# Designing a minibinder against endoribonuclease YbeY

Target, endoribonuclease YbeY: MTLDLTLEDPRWTILPPLADRAISATLAQMGLDPELCEISLLGCDDARITALNAEFREKPSPTNVLSWPAEDLAAETPGGTPLAPEPDFTGAVPLGDIAIAFDTCQREADAAGKPIADHVTHLIVHGLLHLLGYDHIRDEDATLMEGLETRILGNLGIDDPYTME

Starting binder: PPRHPDLSEAEIEAVLALLRERGYDPFILQPARRNLRLAYRALYDEDDPDAGDFSAEGLARQVERRLRRPY

Computed backbone of the complex, before any changes:
Amino acid sequence: MTLDLTLEDPRWTILPPLADRAISATLAQMGLDPELCEISLLGCDDARITALNAEFREKPSPTNVLSWPAEDLAAETPGGTPLAPEPDFTGAVPLGDIAIAFDTCQREADAAGKPIADHVTHLIVHGLLHLLGYDHIRDEDATLMEGLETRILGNLGIDDPYTME
Amino acid sequence: PPRHPDLSEAEIEAVLALLRERGYDPFILQPARRNLRLAYRALYDEDDPDAGDFSAEGLARQVERRLRRPY
Repeated sequence: MTLDLTLEDPRWTILPPLADRAISATLAQMGLDPELCEISLLGCDDARITALNAEFREKPSPTNVLSWPAEDLAAETPGGTPLAPEPDFTGAVPLGDIAIAFDTCQREADAAGKPIADHVTHLIVHGLLHLLGYDHIRDEDATLMEGLETRILGNLGIDDPYTME
Repeated sequence: PPRHPDLSEAEIEAVLALLRERGYDPFILQPARRNLRLAYRALYDEDDPDAGDFSAEGLARQVERRLRRPY
């Protein structure tokens, strides 16, 4: 797999192996060749992601993850399967960029009583599905996306994040 | 497979210089080679308003269109 990983915060020592596993499991589930797919990932802090969120979403507040798809793959029909990403002229399949903030991830993991490794793995899967055109605003889309997340995380031995049990 | 030349380092740098001049965040320009390859593909899309524009300016506009609002 071709992952361009930038660690701007030294607390992200756990990110490289988690990203490798999360991305590999997601691409396998979606039937995409990891040797051709290209992703960039920024491990940062709340201040950095707040600046990105303000610039690109007009929300000057921290968030856990931001995803910039390389192409608009979203289905027009609610609950429909996004379009498949297409190779560029080199044969590579660029998917896009993800930023993930350590502080927010830590707070959320603590609040949920779950290991930060499991929470971060889920957020990388979530962000990558956004790059593939999945979303969770429309109910039918959310059902599709959450079902994929649960399946991928289950393959990694991580509890379903959408149950309260 | 499409017959495209690889972008030269000089071509890449010319596009990056234009984008830096326009104030784009360095993180978004980090995978610039990947974004330029997608922009290159769009030059052959007849529905694209900049189709056929292989200049640094044309490529920069294609990269700019790929700077989507994130999820």

Every structure and outcome here reflects a computed view of the interface, not a laboratory measurement.

## Trial 1: P70M

The verdict on P70M was a predicted impairment. It replaced a rigid binder loop proline with flexible methionine. Neither design could be placed reliably on the target, so no contact explained the result.

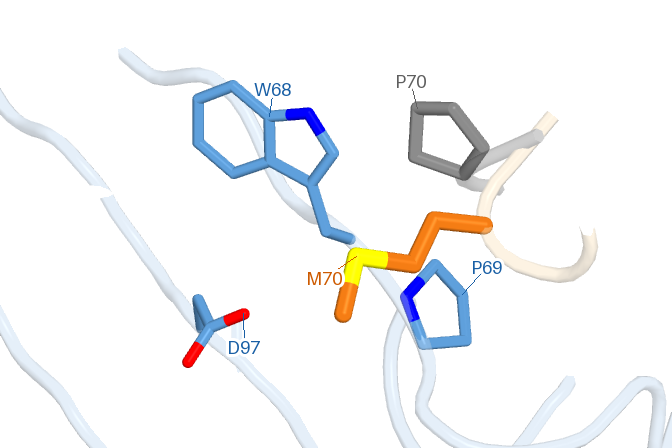
P70M near target W68, P69 and D97, with the old binder overlaid on the new pose (old side chain gray, new orange, target residues blue). Dashes in these pictures mark polar contacts in a single prediction; the text goes by what most predictions agree on, which may be fewer bonds.

## Trial 2: F27I

F27I gave a loss of predicted affinity. An aromatic ring in binder helix 2 became a smaller, branched side chain, and the docking stayed uncertain.

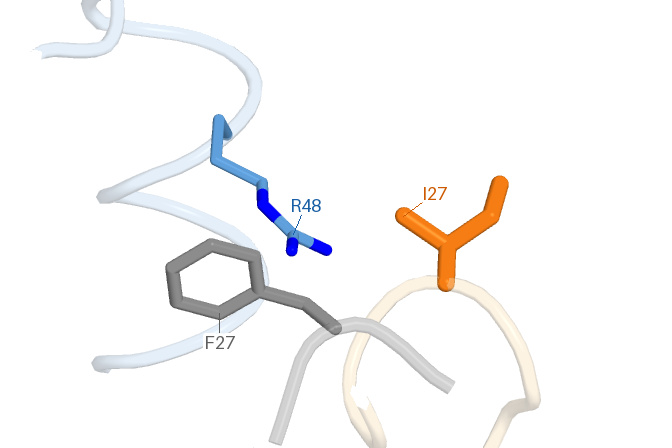
F27I near target R48, with the old binder overlaid on the new pose.

## Trial 3: R34D/Y40F

With R34D/Y40F, the target was expected to be held more weakly. The pair reversed a charge in binder helix 2 and removed a loop hydroxyl. Neither could be blamed individually, and no dependable pose emerged.

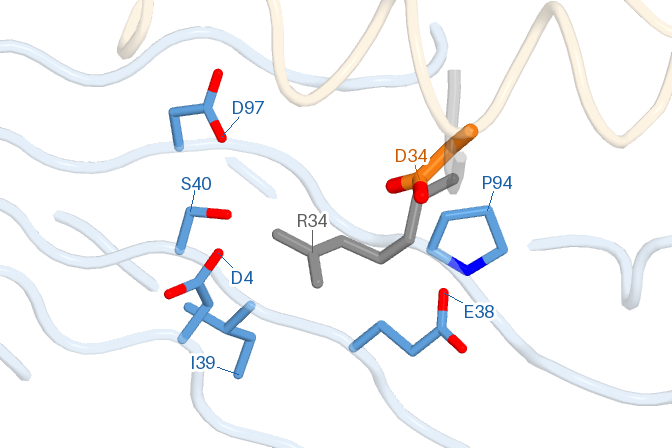
R34D with target D4, E38, S40 and D97.

## Trial 4: R69H

The R69H variant was predicted to be a roughly equivalent binder. Its loop arginine became a shorter, mostly neutral histidine, but the placement remained unresolved. The starting design stayed the running best.

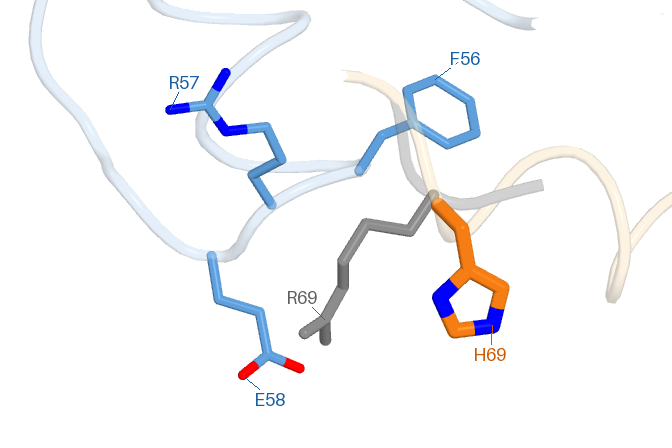
R69H with target F56, R57 and E58.

## Trial 5: P5L/D25I

Predicted affinity fell with P5L/D25I. Both substitutions put aliphatic side chains in binder loops, one at the cost of a negative charge. There were no trustworthy contacts to interpret.

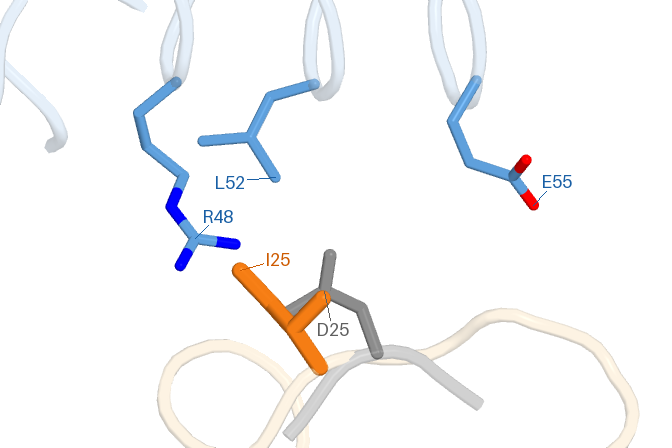
D25I with target R48, L52 and E55.

## Trial 6: I28K

I28K was expected to loosen the hold on the target. It put a charge at a hydrophobic position in binder helix 2, whose surroundings in the complex remained uncertain.

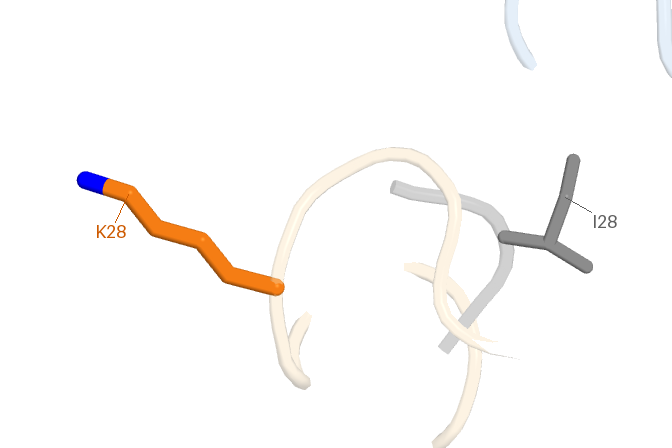
I28K, with the old binder overlaid on the new pose and no target residue close enough to draw.

## Trial 7: L38N/Y71Q

L38N/Y71Q yielded a poorer binder in the prediction. Polar amides replaced a helix 2 leucine and the binder's terminal tyrosine. This may have removed useful nonpolar surface, but no credible pose supported that inference.

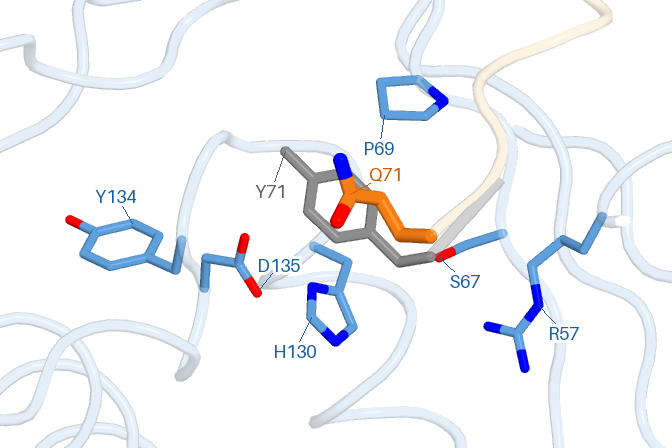
Y71Q with target S67, P69, H130 and D135.

## Trial 8: P31I

P31I brought a large gain in predicted affinity. The binder now had a well-defined pose, with its I31 in helix 2 resting against target W68 and D97.

Proline lacks a backbone amide hydrogen and often distorts helices. Isoleucine probably both regularized the helix and supplied a nonpolar partner for the target's tryptophan. This variant became the running best.

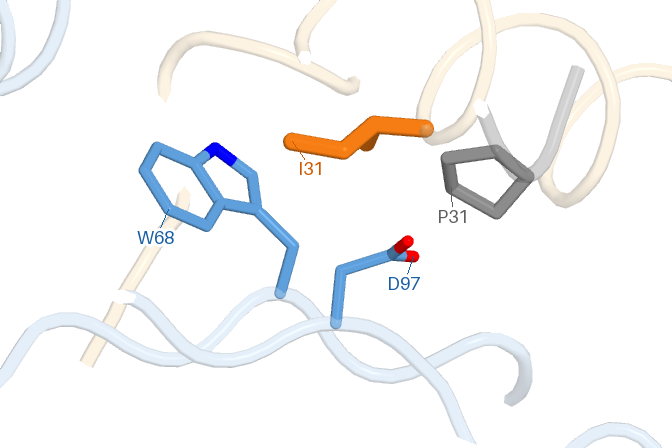
P31I with target W68 and D97, with the old binder overlaid on the new pose.

## Trial 9: L67A/R69M

With L67A/R69M, the modelled hold on the target was much weaker. In binder helix 3, A67 kept the leucine's contact with target F56 and its backbone hydrogen bond to target W68. Binder loop residue R69 had only grazed target F56 and D72, and methionine found no lasting partner.

Elsewhere, binder Y24, F27 and R68 gained packing around target L52, E55 and F56, while binder R34 left target A70 and P94 and binder H4 left target D88. The smaller alanine may have let the binder shift, but the substitutions were not tested separately.

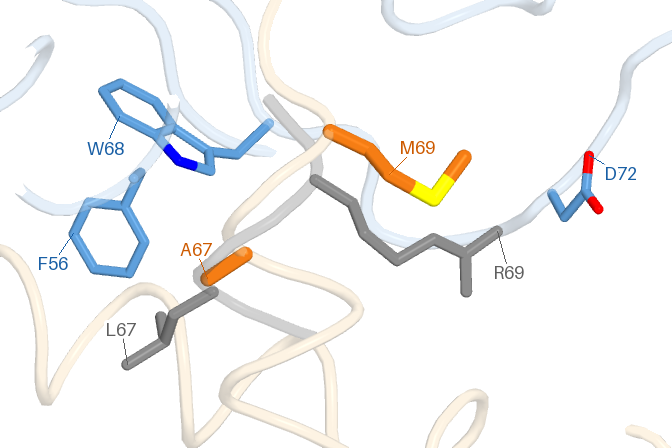
L67A/R69M with target F56, W68 and D72.

## Trial 10: N35F/Y71F

The verdict on N35F/Y71F was a greatly improved predicted binder. In binder helix 2, N35 had merely brushed target P69 and A70, whereas F35 lay against target W68 and A70. Binder F71 preserved the tyrosine's main-chain hydrogen bond with target S67 and its packing against target P69, H130 and D135.

Binder R37 also gained salt bridges to target E38 and D88, and binder L38 reached target P94, while binder R3 and H4 lost their contacts with target E86 and D88. The new ring beside the tryptophan was a plausible source of the gain, although no variant isolated it. Both substitutions joined P31I in the running best.

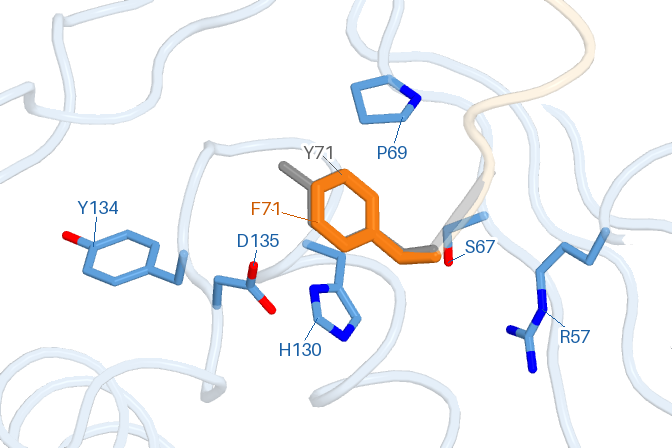
Y71F with target S67, P69, H130 and D135.

## Trial 11: F71M

F71M left predicted affinity about level. Methionine at the binder's C-terminus kept the hydrogen bond to target S67 and all three packing partners, although binder R68 lost touch with target F56. An aromatic ring therefore seemed dispensable here. The running best kept F71.

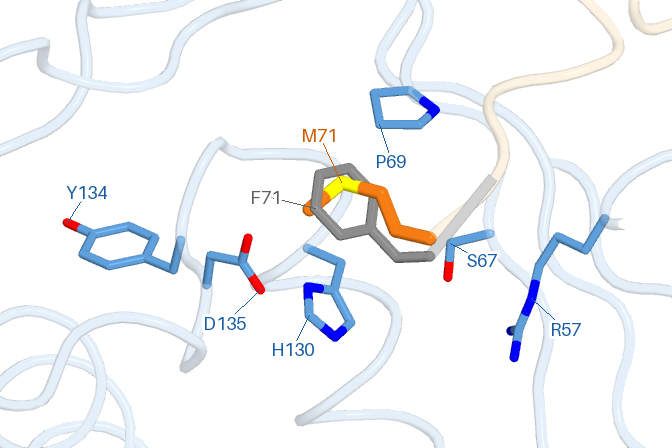
F71M with target S67, P69, H130 and D135.

## Trial 12: Q30R/P70Y

Q30R/P70Y was expected to hold the target far more weakly. In binder helix 2, Q30 had hydrogen-bonded to target S40 and D97. The longer arginine instead formed a salt bridge with target D4 and a hydrogen bond with target T6. Binder P70 had nestled against target F56, R57 and W68, but tyrosine met only target P69.

Binder F27 gained contact with target L52, yet the new interactions apparently did not repay those lost. Either substitution could have been responsible, though the earlier P70M result was also consistent with a preference for proline.

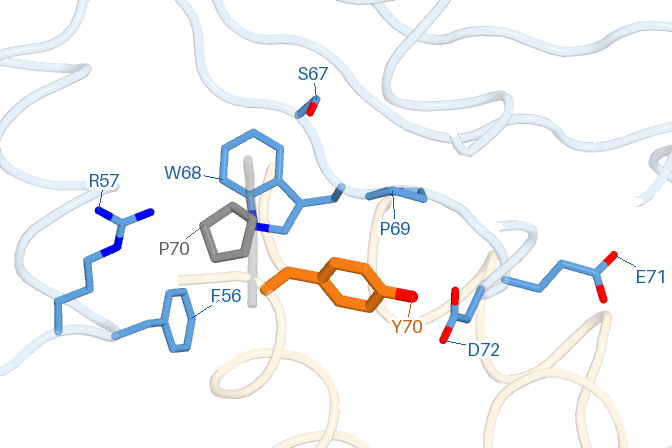
P70Y with target F56, R57, W68 and P69.

## Trial 13: F71H

F71H produced an essentially equivalent binder in the prediction. Histidine kept the main-chain bond to target S67 and the packing against target P69 and H130, losing only target D135. Since phenylalanine, methionine and histidine fared alike, the shared backbone bond and some bulk probably mattered more than side-chain identity. The running best was unchanged.

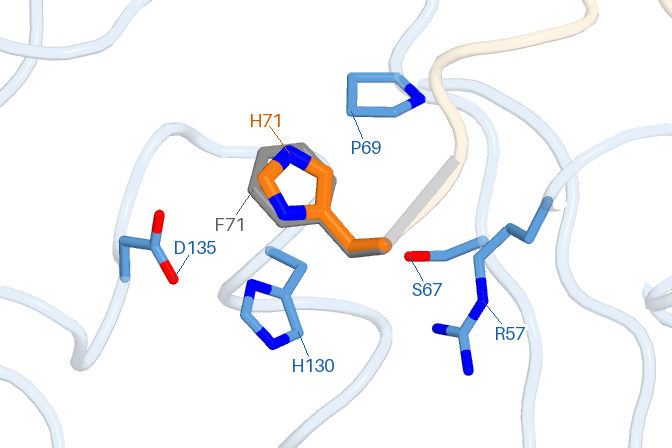
F71H with target S67, P69, H130 and D135.

## Trial 14: R66N

R66N caused a large drop in predicted affinity. From binder helix 3, arginine had hydrogen-bonded to the backbone of target P69. Asparagine, probably too short to do so, only skimmed target W68.

Binder R34 also lost contact with target A70, and binder R41 lost its packing on target E71 and its bond to the backbone of target E86. This single substitution suggested that binder R66 steadied the wider interface along the target's loops.

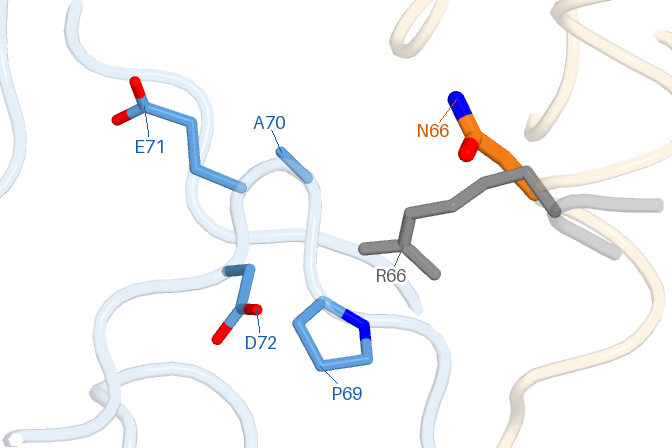
R66N with target P69, A70, E71 and D72.

## Trial 15: R37I/R66T

With R37I/R66T, the predicted grip on the target was far looser. Isoleucine in binder helix 2 could not replace the arginine's salt bridges to target E38 and D88, and threonine lost the bond to the backbone of target P69. Neither new residue kept a stable target contact.

Binder R68 gained a salt bridge to target E55, but binder R34 lost target E38 and P94, and binder R41 lost packing on target E71. Since shortening binder residue 66 had already been very costly alone, the share due to R37I was unclear.

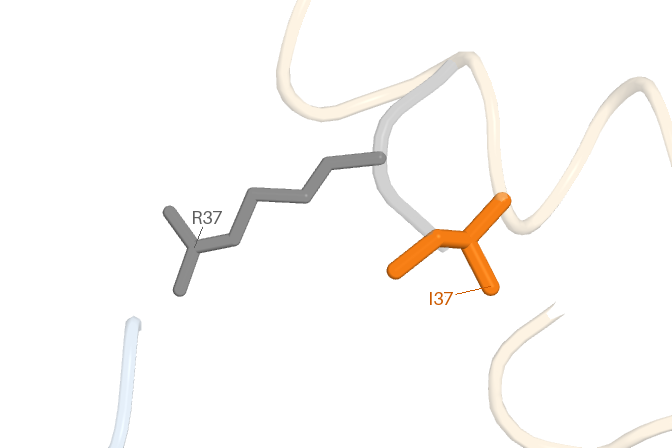
R37I, with the old binder overlaid on the new pose and no target residue close enough to draw.

## Trial 16: R37K/R41I

R37K/R41I gave a weaker predicted binder. Binder K37 kept the positive charge but lost both salt bridges, making only marginal contact with target D88. Binder loop residue R41 had formed a salt bridge with target E71, packed against target E71 and E86, and hydrogen-bonded to the backbone of target E86 and P87. Isoleucine retained only the packing on E71.

Binder F27 also lost target D97, and binder R34 its salt bridge to target E38. Arginine's long reach and multiple hydrogen-bond donors seemed to suit this acidic region, though the pair left each position's share unresolved.

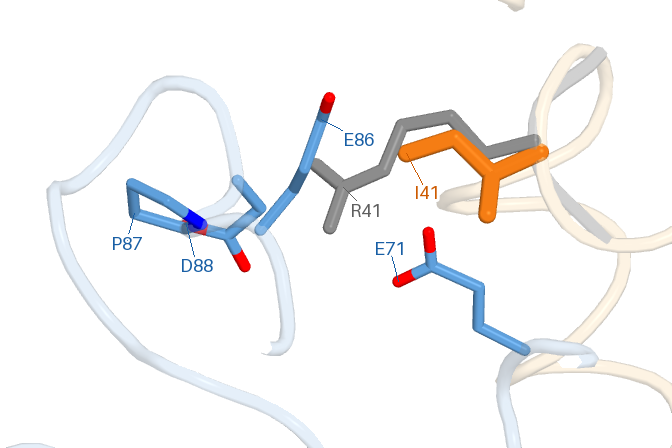
R41I with target E71, E86, P87 and D88.

## The final design

The best design overall was P31I/N35F/Y71F, from trial 10. It was predicted to bind far better than the start, with a confidently modelled interface.

Final binder: PPRHPDLSEAEIEAVLALLRERGYDPFILQIARRFLRLAYRALYDEDDPDAGDFSAEGLARQVERRLRRPF

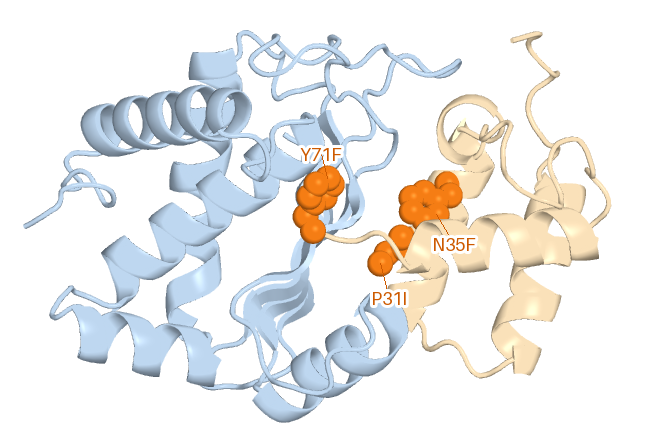
The final complex, with the target pale blue, the binder pale orange and side chains that differ from the start as orange spheres.

## What this target wants from a binder

The predictions favored hydrophobic cover for two target aromatics. Binder F27, I31, F35 and P70 surrounded target W68, while binder Y24, I28, L67, R68 and P70 met target F56. The clearest single gain came from isoleucine in place of proline at binder position 31.

Around this core, the models favored arginines at binder positions 34, 37 and 41, facing target E38, E71, D88 and D97, and at 66, reaching the backbone of target P69. Of these, R66 had the most direct support. Binder D25 paired with target R48, and binder Q30 hydrogen-bonded to target S40 and D97. Backbone bonds from binder 67 and 71 to target W68 and S67 secured the C-terminal end, where position 71 tolerated phenylalanine, methionine or histidine.

The predictions argued against proline at binder 31 and short side chains at 66. Less directly, they discouraged replacing binder P70, shrinking the hydrophobic residues of the core, or giving up the arginines that faced the target's acidic surface.